# Side-chain swaps in a minibinder against SKP1-like protein 13

The target was the plant protein SKP1-like protein 13: MSKMVMLLSSDGESFQVEEAVAVQSQTIAHMIEDDCVANGVPIANVTGVILSKVIEYCKKHVVSDSPTEESKDELKKWDAEFMKALEQSSTLFDVMLAANYLNIKDLLDLGCQTVADMITGKKPDEIRALLGIENDFTPEEEEEIRKENQWAFE

The starting binder was: DDDDDDDDEEEEEEEEKEIKYKKVYKKIYERLFEKIIEKLLKLFDKAQKENGIKSTKAASVNFLYLLTKKIRRAIKNLIEQQ

Predicted structure:
Amino acid sequence: MSKMVMLLSSDGESFQVEEAVAVQSQTIAHMIEDDCVANGVPIANVTGVILSKVIEYCKKHVVSDSPTEESKDELKKWDAEFMKALEQSSTLFDVMLAANYLNIKDLLDLGCQTVADMITGKKPDEIRALLGIENDFTPEEEEEIRKENQWAFE
Amino acid sequence: DDDDDDDDEEEEEEEEKEIKYKKVYKKIYERLFEKIIEKLLKLFDKAQKENGIKSTKAASVNFLYLLTKKIRRAIKNLIEQQ
């Protein structure tokens, strides 16, 4: 099975991908169903750099035969490394916006969960430092919080 | 006479302290949740402009709903872990 679809990024890059990869996007799947793909599928809102990362995810997540528990664990590890690479290249938000535009539910959910995980297990001051958020408690509120914390450790 | 206090009084006082502690952390994290969402919206708006990614109003609402839901769940878990 080698039915291919050409995807055209907003900045003019083309990507030849298998239809099984492309239909993970509900948006692209509908265009294929409507027989609108003779000259490629234009992706108006996604640059080639970001589209290549989306395609990489979709290629890894093509449905395969019966997955084992080991292969499911390896895919979870791959997803974590994929997300870590997006964080390091500062493209996580761009990939999430692209996943939302292209209606790739699993990729969008993974990205949103990755953002949520950034705050998991952190204390309020750590989260403020991570995100550059000012503490907006009044001095009276800060004093009450300080007293409650001292009391709790006696 | 305070030395004649039974375990019920000390246990009740300890429970009251724990309730106050959890209430303080809930207040802290709920205030922080609002700031997190505000900051993330700014970061996503910046990313969208810098990379030329355009989204419709409807797509933005769906994205914000999913993100807010995930962040709210994470905050709830942090509060419960206290």
């Amino acid at each position: 099975m080698s039915k291919m679809v050409m995807l055209l990024s907003s900045d003019g890059e083309s990507f030849q991908v298998e239809e099984a990869v492309a239909v993970q996007s509900q948006t692209i799947a509908h265009m294929i169903e409507d027989d609108c793909v003779a000259n490629g599928v234009p992706i108006a809102n996604v640059t080639g750099v970001i589209l290549s990362k989306v395609i990489e995810y979709c290629k890894k997540h093509v449905v395969s035969d019966s997955p084992t528990e080991e292969s499911k664990d390896e895919l979870k590890k791959w997803d974590a490394e994929f997300m870590k690479a997006l964080e390091q290249s500062s493209t996580l938000f761009d990939v999430m916006l692209a996943a939302n535009y292209l209606n790739i539910k699993d990729l969008l959910d993974l990205g949103c969960q990755t953002v949520a995980d950034m705050i998991t297990g952190k204390k309020p001051d750590e989260i403020r430092a991570l995100l550059g958020i000012e503490n907006d408690f009044t001095p009276e509120e800060e004093e009450e919080i300080r007293k409650e914390n001292q009391w709790a450790f006696e | 006479d305070d030395d004649d206090d039974d375990d019920d009084e000390e246990e009740e006082e300890e429970e009251e302290k724990e309730i106050k502690y959890k209430k303080v952390y809930k207040k802290i994290y709920e205030r922080l949740f609002e700031k997190i969402i505000e900051k993330l919206l700014k970061l996503f708006d910046k990313a969208q402009k810098e990379n030329g990614i355009k989204s419709t109003k409807a797509a933005s609402v769906n994205f914000l709903y999913l993100l807010t839901k995930k962040i709210r769940r994470a905050i709830k878990n942090l509060i419960e872990q206290q």

Nothing was measured in a laboratory; every structure and every outcome came from computer prediction.

## Leu40Phe and Phe63Leu

In the starting binder, Leu40 of the first helix packed against target Val115, and Phe63 of the second helix against target Met96 and Leu108. With Leu40Phe and Phe63Leu, predicted affinity increased, and this mutant became the working design.

Phe40 additionally reached target Phe93 and Leu131, and Leu63 added target Leu97 and Asn100, although binder Ile71 lost target Val115. The pair probably fitted this largely hydrophobic surface more closely, but their separate shares were unknown.

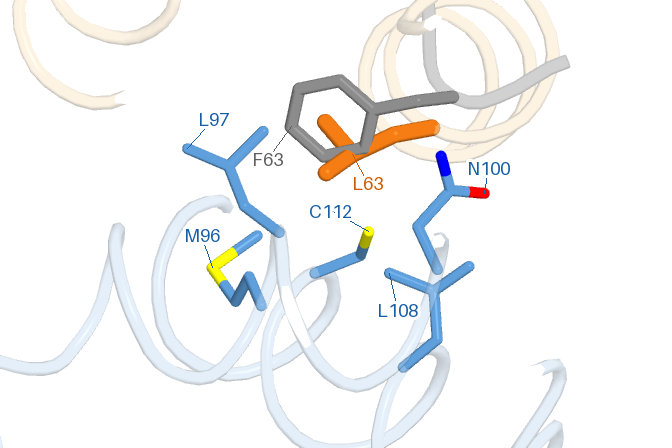
Phe63Leu beside target Met96, Leu97, Asn100 and Leu108, with the old side chain gray, the new one orange and target residues blue. Dashes in these pictures mark polar contacts in a single prediction; the description keeps to bonds found in a majority of the models.

## Phe44Trp and Ile75Thr

Phe44Trp enlarged a first-helix ring lying against target Phe93, Met96 and Leu97, while Ile75Thr changed a second-helix contact with target Ile119. Computed binding went down sharply, and the mutant was dropped.

No reliable binding arrangement emerged. Tryptophan may have been too bulky, or threonine too small and polar for its hydrophobic neighbor.

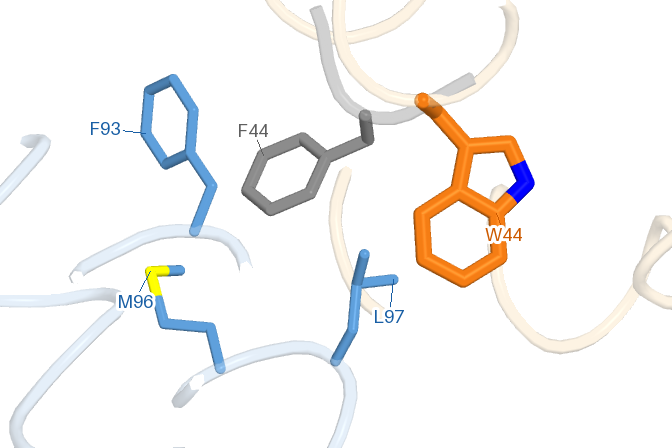
Phe44Trp, overlaid on the earlier pose, near target Phe93, Met96 and Leu97.

## Lys17Arg and Ile36Ala

Both swaps lay in the first helix, where Lys17 grazed target Trp151 and Ile36 packed against target Ile127 and Leu131. The mutant scored far below the working design.

The model could not place it confidently. Arginine kept the positive charge at a marginal contact, so the likelier cause was alanine, whose lone methyl group would leave a gap between hydrophobic surfaces.

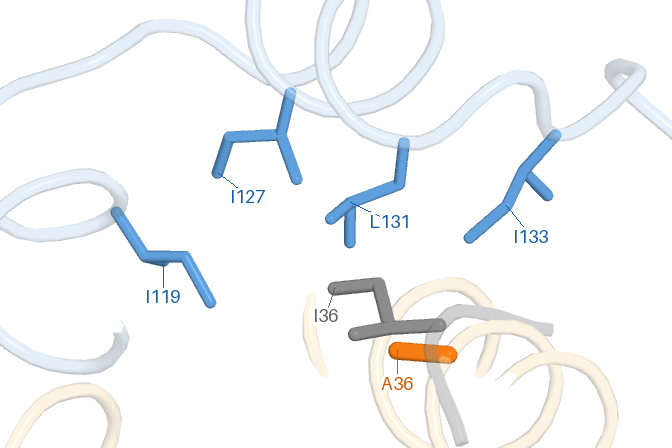
Ile36Ala with target Ile119, Ile127, Leu131 and Ile133.

## Tyr21Ile and Ile53Met

Binder Tyr21, in the first helix, rested on target Ala152, and Ile53, in the loop between the helices, on target Asn45. Predicted affinity was higher with Tyr21Ile and Ile53Met, and both were carried forward.

Each new side chain kept its predecessor's partner, so the contacts did not explain the gain.

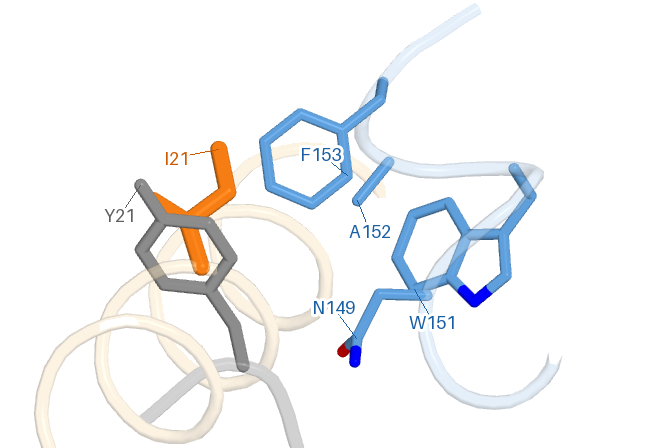
Tyr21Ile near target Asn149, Trp151, Ala152 and Phe153.

## Phe40Tyr and Leu63Asp

Phe40Tyr added a hydroxyl to the ring touching target Phe93 and Val115. Leu63Asp put a charge where leucine met target Met96, Leu97, Asn100 and Leu108. Predicted affinity decreased steeply, and neither swap was kept.

The complex could not be modelled with confidence. Burying polar groups, especially a carboxylate, costs them their contact with water, and this mostly nonpolar surface probably offered little in return.

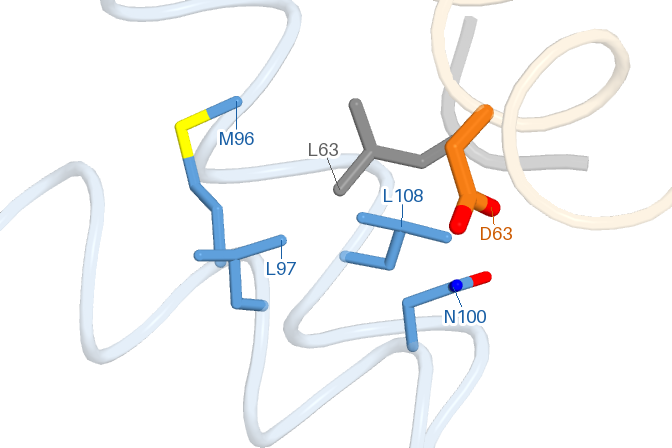
Leu63Asp, overlaid on the earlier pose, among target Met96, Leu97, Asn100 and Leu108.

## Arg31Lys and Lys70Trp

Arg31, in the binder's first helix, formed salt bridges with target Asp136 and Glu141, hydrogen-bonded to the Asp136 backbone and packed on Phe137. Lys70, in its second helix, paired with target Asp109, hydrogen-bonded to Gln113 and lay against Cys112. The double mutant scored far below the working design.

Its placement was uncertain. Lysine offers fewer hydrogen bonds than arginine, and tryptophan cannot form a salt bridge, so either site could have suffered.

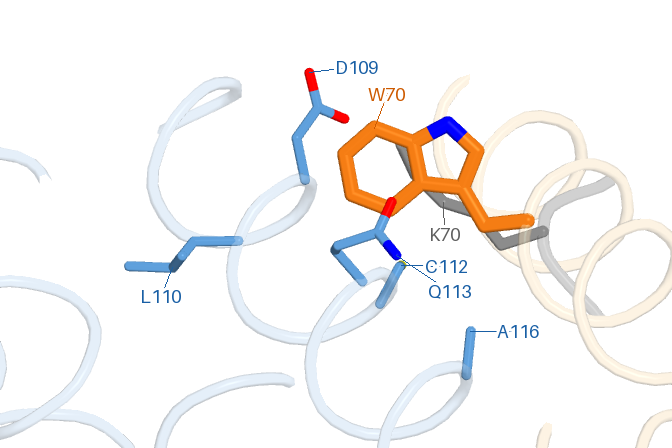
Lys70Trp near target Asp109, Cys112 and Gln113.

## Lys17Glu and Asn51Gly

Lys17Glu reversed the charge of a residue lying on target Trp151 and Ala152. Asn51Gly removed a side chain at the end of the first helix that only brushed target Asn45. Computed binding went down, and the working design stayed.

Glu17 barely reached Ala152, Gly51 remained marginal, and binder Leu66 lost target Asp109. Lysine's long chain may have suited the tryptophan ring better, although glycine could also have loosened the helix.

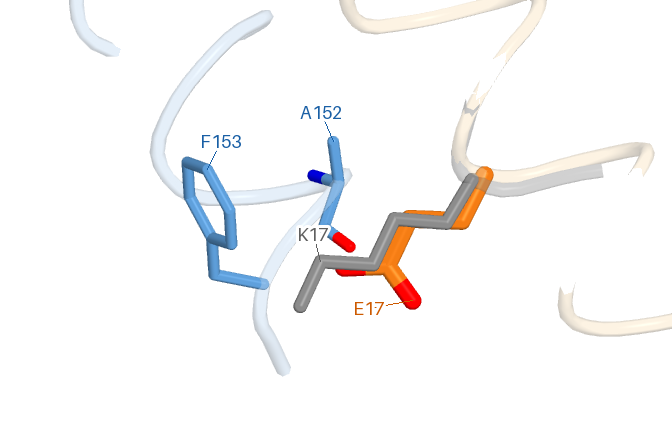
Lys17Glu near target Ala152 and Phe153, with the old binder overlaid on the new pose.

## Phe44Leu and Asn51Gln

In the working design, Phe44 packed against target Leu97, and Asn51 had little contact beyond a brush with target Asn45. Predicted affinity was essentially unchanged by Phe44Leu and Asn51Gln, which were not retained.

Leu44 met target Phe93 instead, and Gln51 stayed peripheral. Binder Leu67 gained target Met96, while binder Ile36 traded target Ile127 for Ile133. A smaller hydrophobic residue apparently sufficed at position 44.

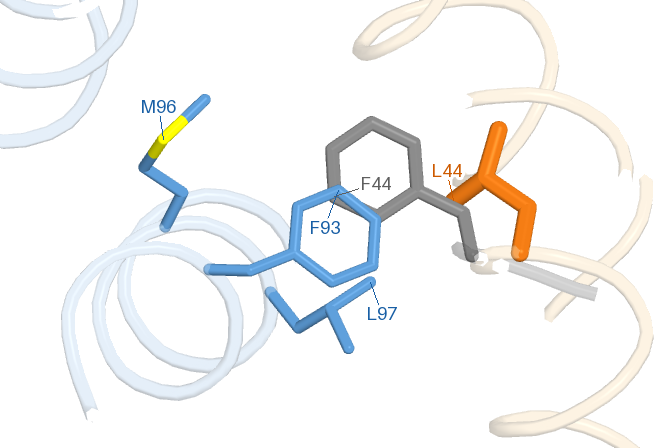
Phe44Leu beside target Phe93, Met96 and Leu97.

## Phe40Leu and Leu66Lys

Phe40Leu restored the original residue in place of the ring touching target Phe93 and Val115. Leu66Lys altered a second-helix contact with target Leu108, Asp109 and Cys112. Computed binding held about level, so the working design stood.

Leu40 kept only Val115 and Lys66 only Leu108, but binder Met53 gained target Leu97, and binder Ile71 gained target Val115 and Ile119. This repacking may have offset the losses.

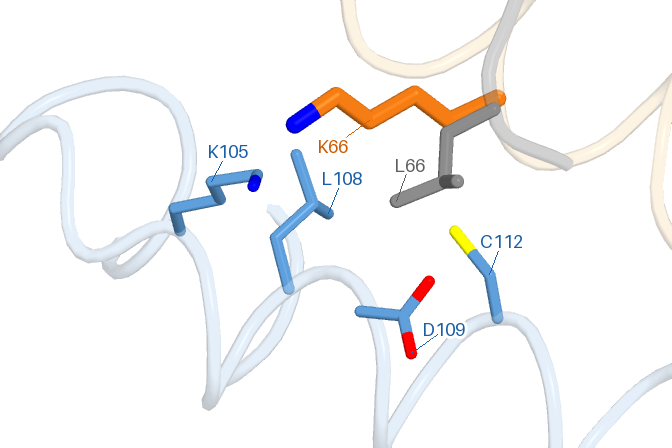
Leu66Lys with target Lys105, Leu108, Asp109 and Cys112.

## Lys35Tyr and Met53Phe

Lys35, in the binder's first helix, packed on target Ile133 and formed a salt bridge with Asp136; binder Met53 touched target Asn45. With aromatic residues at both positions, predicted affinity was much lower, and the mutant was discarded.

No convincing complex was predicted. Tyrosine would forfeit the charge pair, and a rigid phenylalanine might have fitted the loop less easily than methionine.

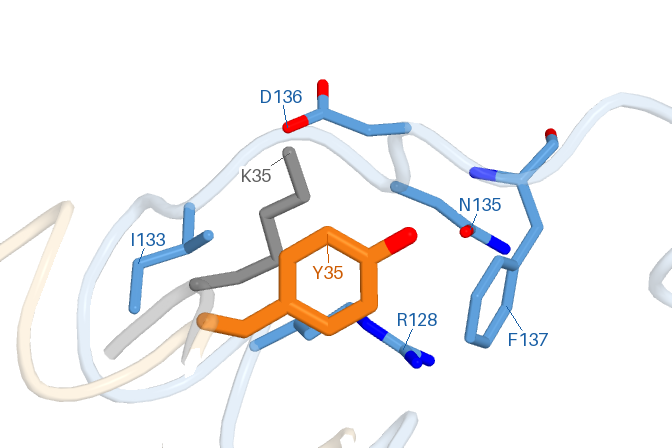
Lys35Tyr near target Ile133, Asp136 and Phe137.

## Glu16Leu and Ile21Leu

Early in the first helix, Glu16 had no steady target partner, while Ile21 packed on target Ala152. The mutant with leucine at both positions scored about level with the working design and was set aside.

Leu16 merely skimmed target Trp151, and Leu21 target Asn149. Such light contacts at the interface's edge probably contributed little.

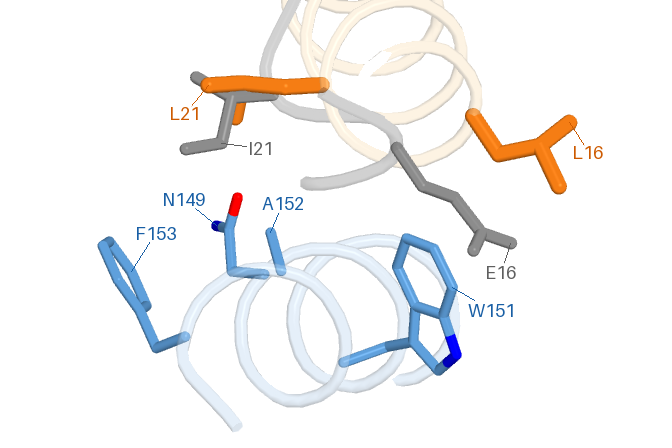
Glu16Leu and Ile21Leu near target Asn149, Trp151 and Ala152.

## Leu43Ile and Asn62Gln

Leu43Ile moved the branch point of a first-helix side chain resting on target Phe93. Asn62Gln lengthened a second-helix residue hydrogen-bonded to target Asn100. Predicted affinity hardly moved, and neither swap was adopted.

Ile43 still met Phe93, whereas Gln62 exchanged the hydrogen bond for packing on target Leu108. That bond therefore seemed replaceable.

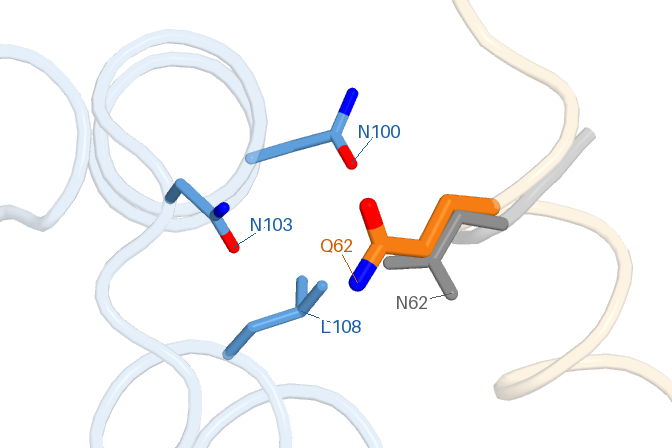
Asn62Gln beside target Asn100, Asn103 and Leu108.

## Ala59Gln and Ala74Val

Binder Ala59, in the loop, barely met target Asn100, and Ala74, in the second helix, packed on target Ile119. Ala59Gln and Ala74Val left computed binding about the same, and the working design was kept.

Gln59 hydrogen-bonded through its backbone to Asn100 and also bonded to the backbone of target Tyr101. Val74 added target Ala116 and Thr120. However, binder Leu63 lost target Met96 and binder Ile75 lost Ile119, perhaps cancelling these gains.

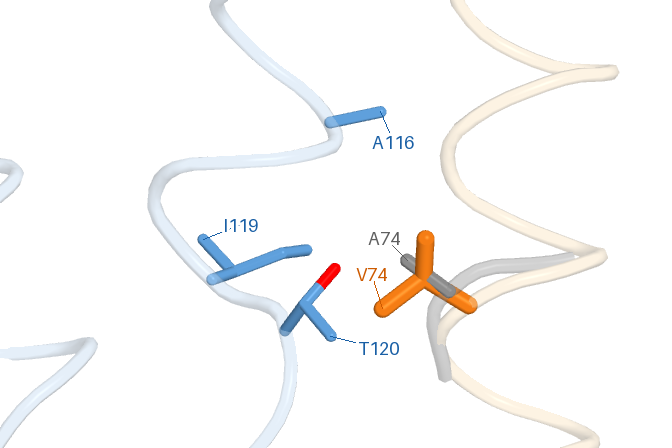
Ala74Val against target Ala116, Ile119 and Thr120.

## Arg31Met and Ile71Met

Arg31Met removed the charge that engaged target Asp136 and Glu141 beside Phe137. Ile71Met changed a second-helix residue touching target Ala116. Computed binding went down a long way, and the mutant was abandoned.

Met71 spread onto target Val115 and Ile119, but Met31 held no steady contact. Binder Lys35 also lost its packing on Asp136, and binder Lys17 on target Ala152. Losing the arginine's polar network probably outweighed any extra hydrophobic packing.

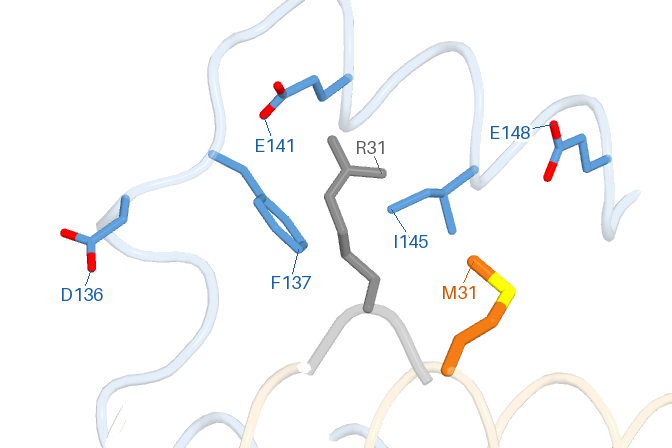
Arg31Met near target Asp136, Phe137 and Glu141.

## Lys17Glu and Leu63Phe

Lys17Glu again replaced the lysine on target Trp151 and Ala152, now alongside Leu63Phe, a reversion at the site formed by target Met96, Leu97, Asn100 and Leu108. Predicted affinity decreased, so neither was carried forward.

Phe63 kept all the leucine's partners, while Glu17 had no steady contact. Both mutants containing Glu17 had now declined, which suggested that it suited the target's acidic C-terminal region poorly, though it was never tested alone.

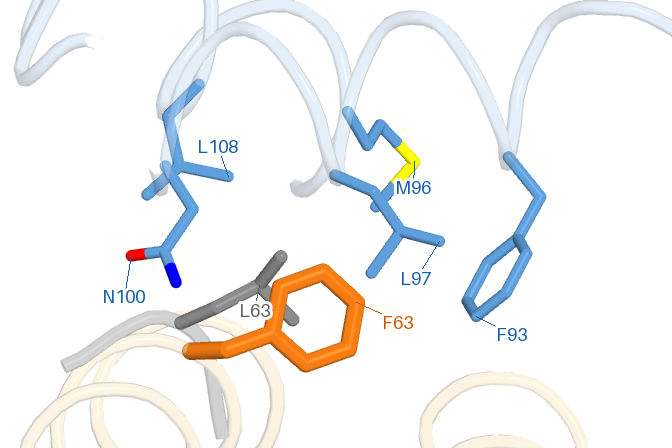
Leu63Phe among target Met96, Leu97, Asn100 and Leu108.

## Asn62Asp and Lys70Arg

Binder Asn62 hydrogen-bonded to target Asn100, and binder Lys70 contacted target Asp109, Cys112 and Gln113. The mutant carrying Asn62Asp and Lys70Arg scored below the working design.

Asp62 scarcely touched Asn100, and binder Leu63 lost target Met96. Arg70 kept Cys112 and Gln113 but not the salt bridge to Asp109. Since Gln62 had given up the Asn100 bond without evident cost, the missing salt bridge or the new negative charge seemed likelier causes.

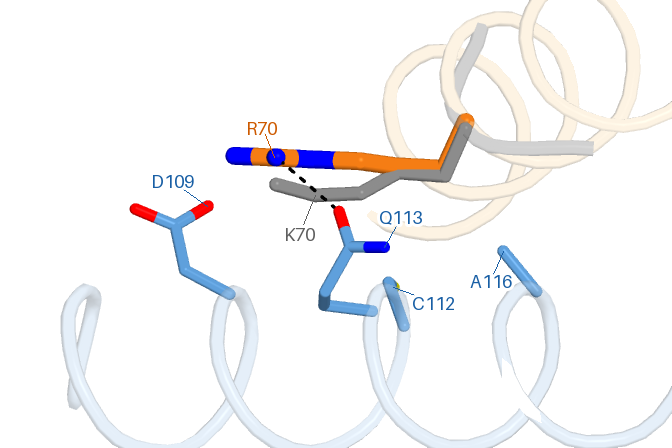
Lys70Arg with target Asp109, Cys112 and Gln113.

## Lys70Glu and Leu78Phe

Lys70Glu reversed the charge facing target Asp109, and Leu78Phe enlarged a residue late in the second helix that rested on target Gly121. Predicted affinity was far lower, and the working design remained.

The model found no dependable fit. Repulsion between Glu70 and Asp109 was a plausible cause, consistent with the declines seen whenever Lys70 was replaced, but crowding by Phe78 could not be excluded.

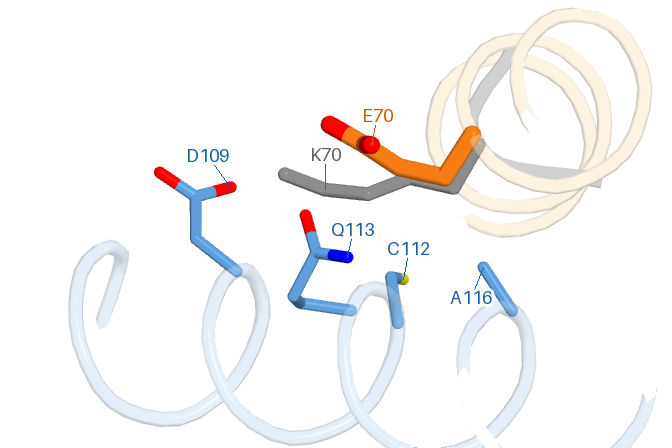
Lys70Glu near target Asp109, Cys112 and Gln113.

## Ala47Leu and Ala74Val

Ala47, in the first helix, only grazed target Leu97, while binder Ala74 packed on target Ile119. With Ala47Leu and Ala74Val, computed binding went up, and the mutant became the working design.

Leu47 reached target Phe93, and Val74 again added target Ala116 and Thr120. Binder Ile36 gained target Ile119 and Ile133, and binder Lys39 hydrogen-bonded to the target Gly132 backbone, although binder Phe44 lost Leu97 and Ile75 lost Ile119. Val74 had brought no net gain alongside Gln59, so Leu47 may have mattered more, but neither swap was isolated.

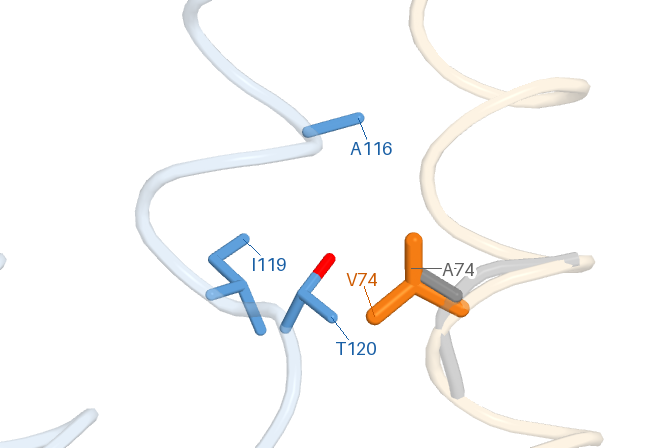
Ala74Val beside target Ala116, Ile119 and Thr120.

## The resulting binder

The best design combined Tyr21Ile, Leu40Phe, Ala47Leu, Ile53Met, Phe63Leu and Ala74Val. Its interface was modelled confidently, and its predicted affinity was far higher than that of the starting binder.

Its sequence was: DDDDDDDDEEEEEEEEKEIKIKKVYKKIYERLFEKIIEKFLKLFDKLQKENGMKSTKAASVNLLYLLTKKIRRVIKNLIEQQ

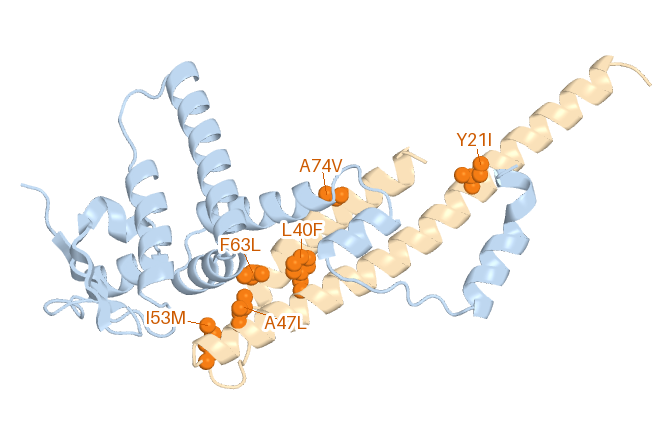
The final complex, with the target pale blue, the binder pale orange and side chains that differ from the start as orange spheres.

## What the target wants from a binder

The predictions favored a broad hydrophobic face built from both helices. Binder Phe40, Leu43, Phe44 and Leu47 gathered around target Phe93; Leu63 covered target Met96, Leu97 and Leu108; Ile36 packed on target Ile127 and Leu131; and Ile71 and Val74 met target Ile119. Similar hydrophobic residues were tolerated at binder positions 40, 43 and 44.

They also favored specific positive side chains facing the target's acids: binder Arg31 at Asp136 and Glu141, Lys35 at Asp136, and Lys70 at Asp109. Charge alone might not suffice, since Arg70 missed the salt bridge. At the edge, binder Lys17 was preferred to glutamate beside target Trp151.

Because swaps came in pairs, the warnings remain inferences. The predictions argued against replacing those basic residues, shrinking Ile36 to alanine, putting polar groups at binder positions 40, 63 or 75, and adding aromatic bulk at 44, 53 or 78.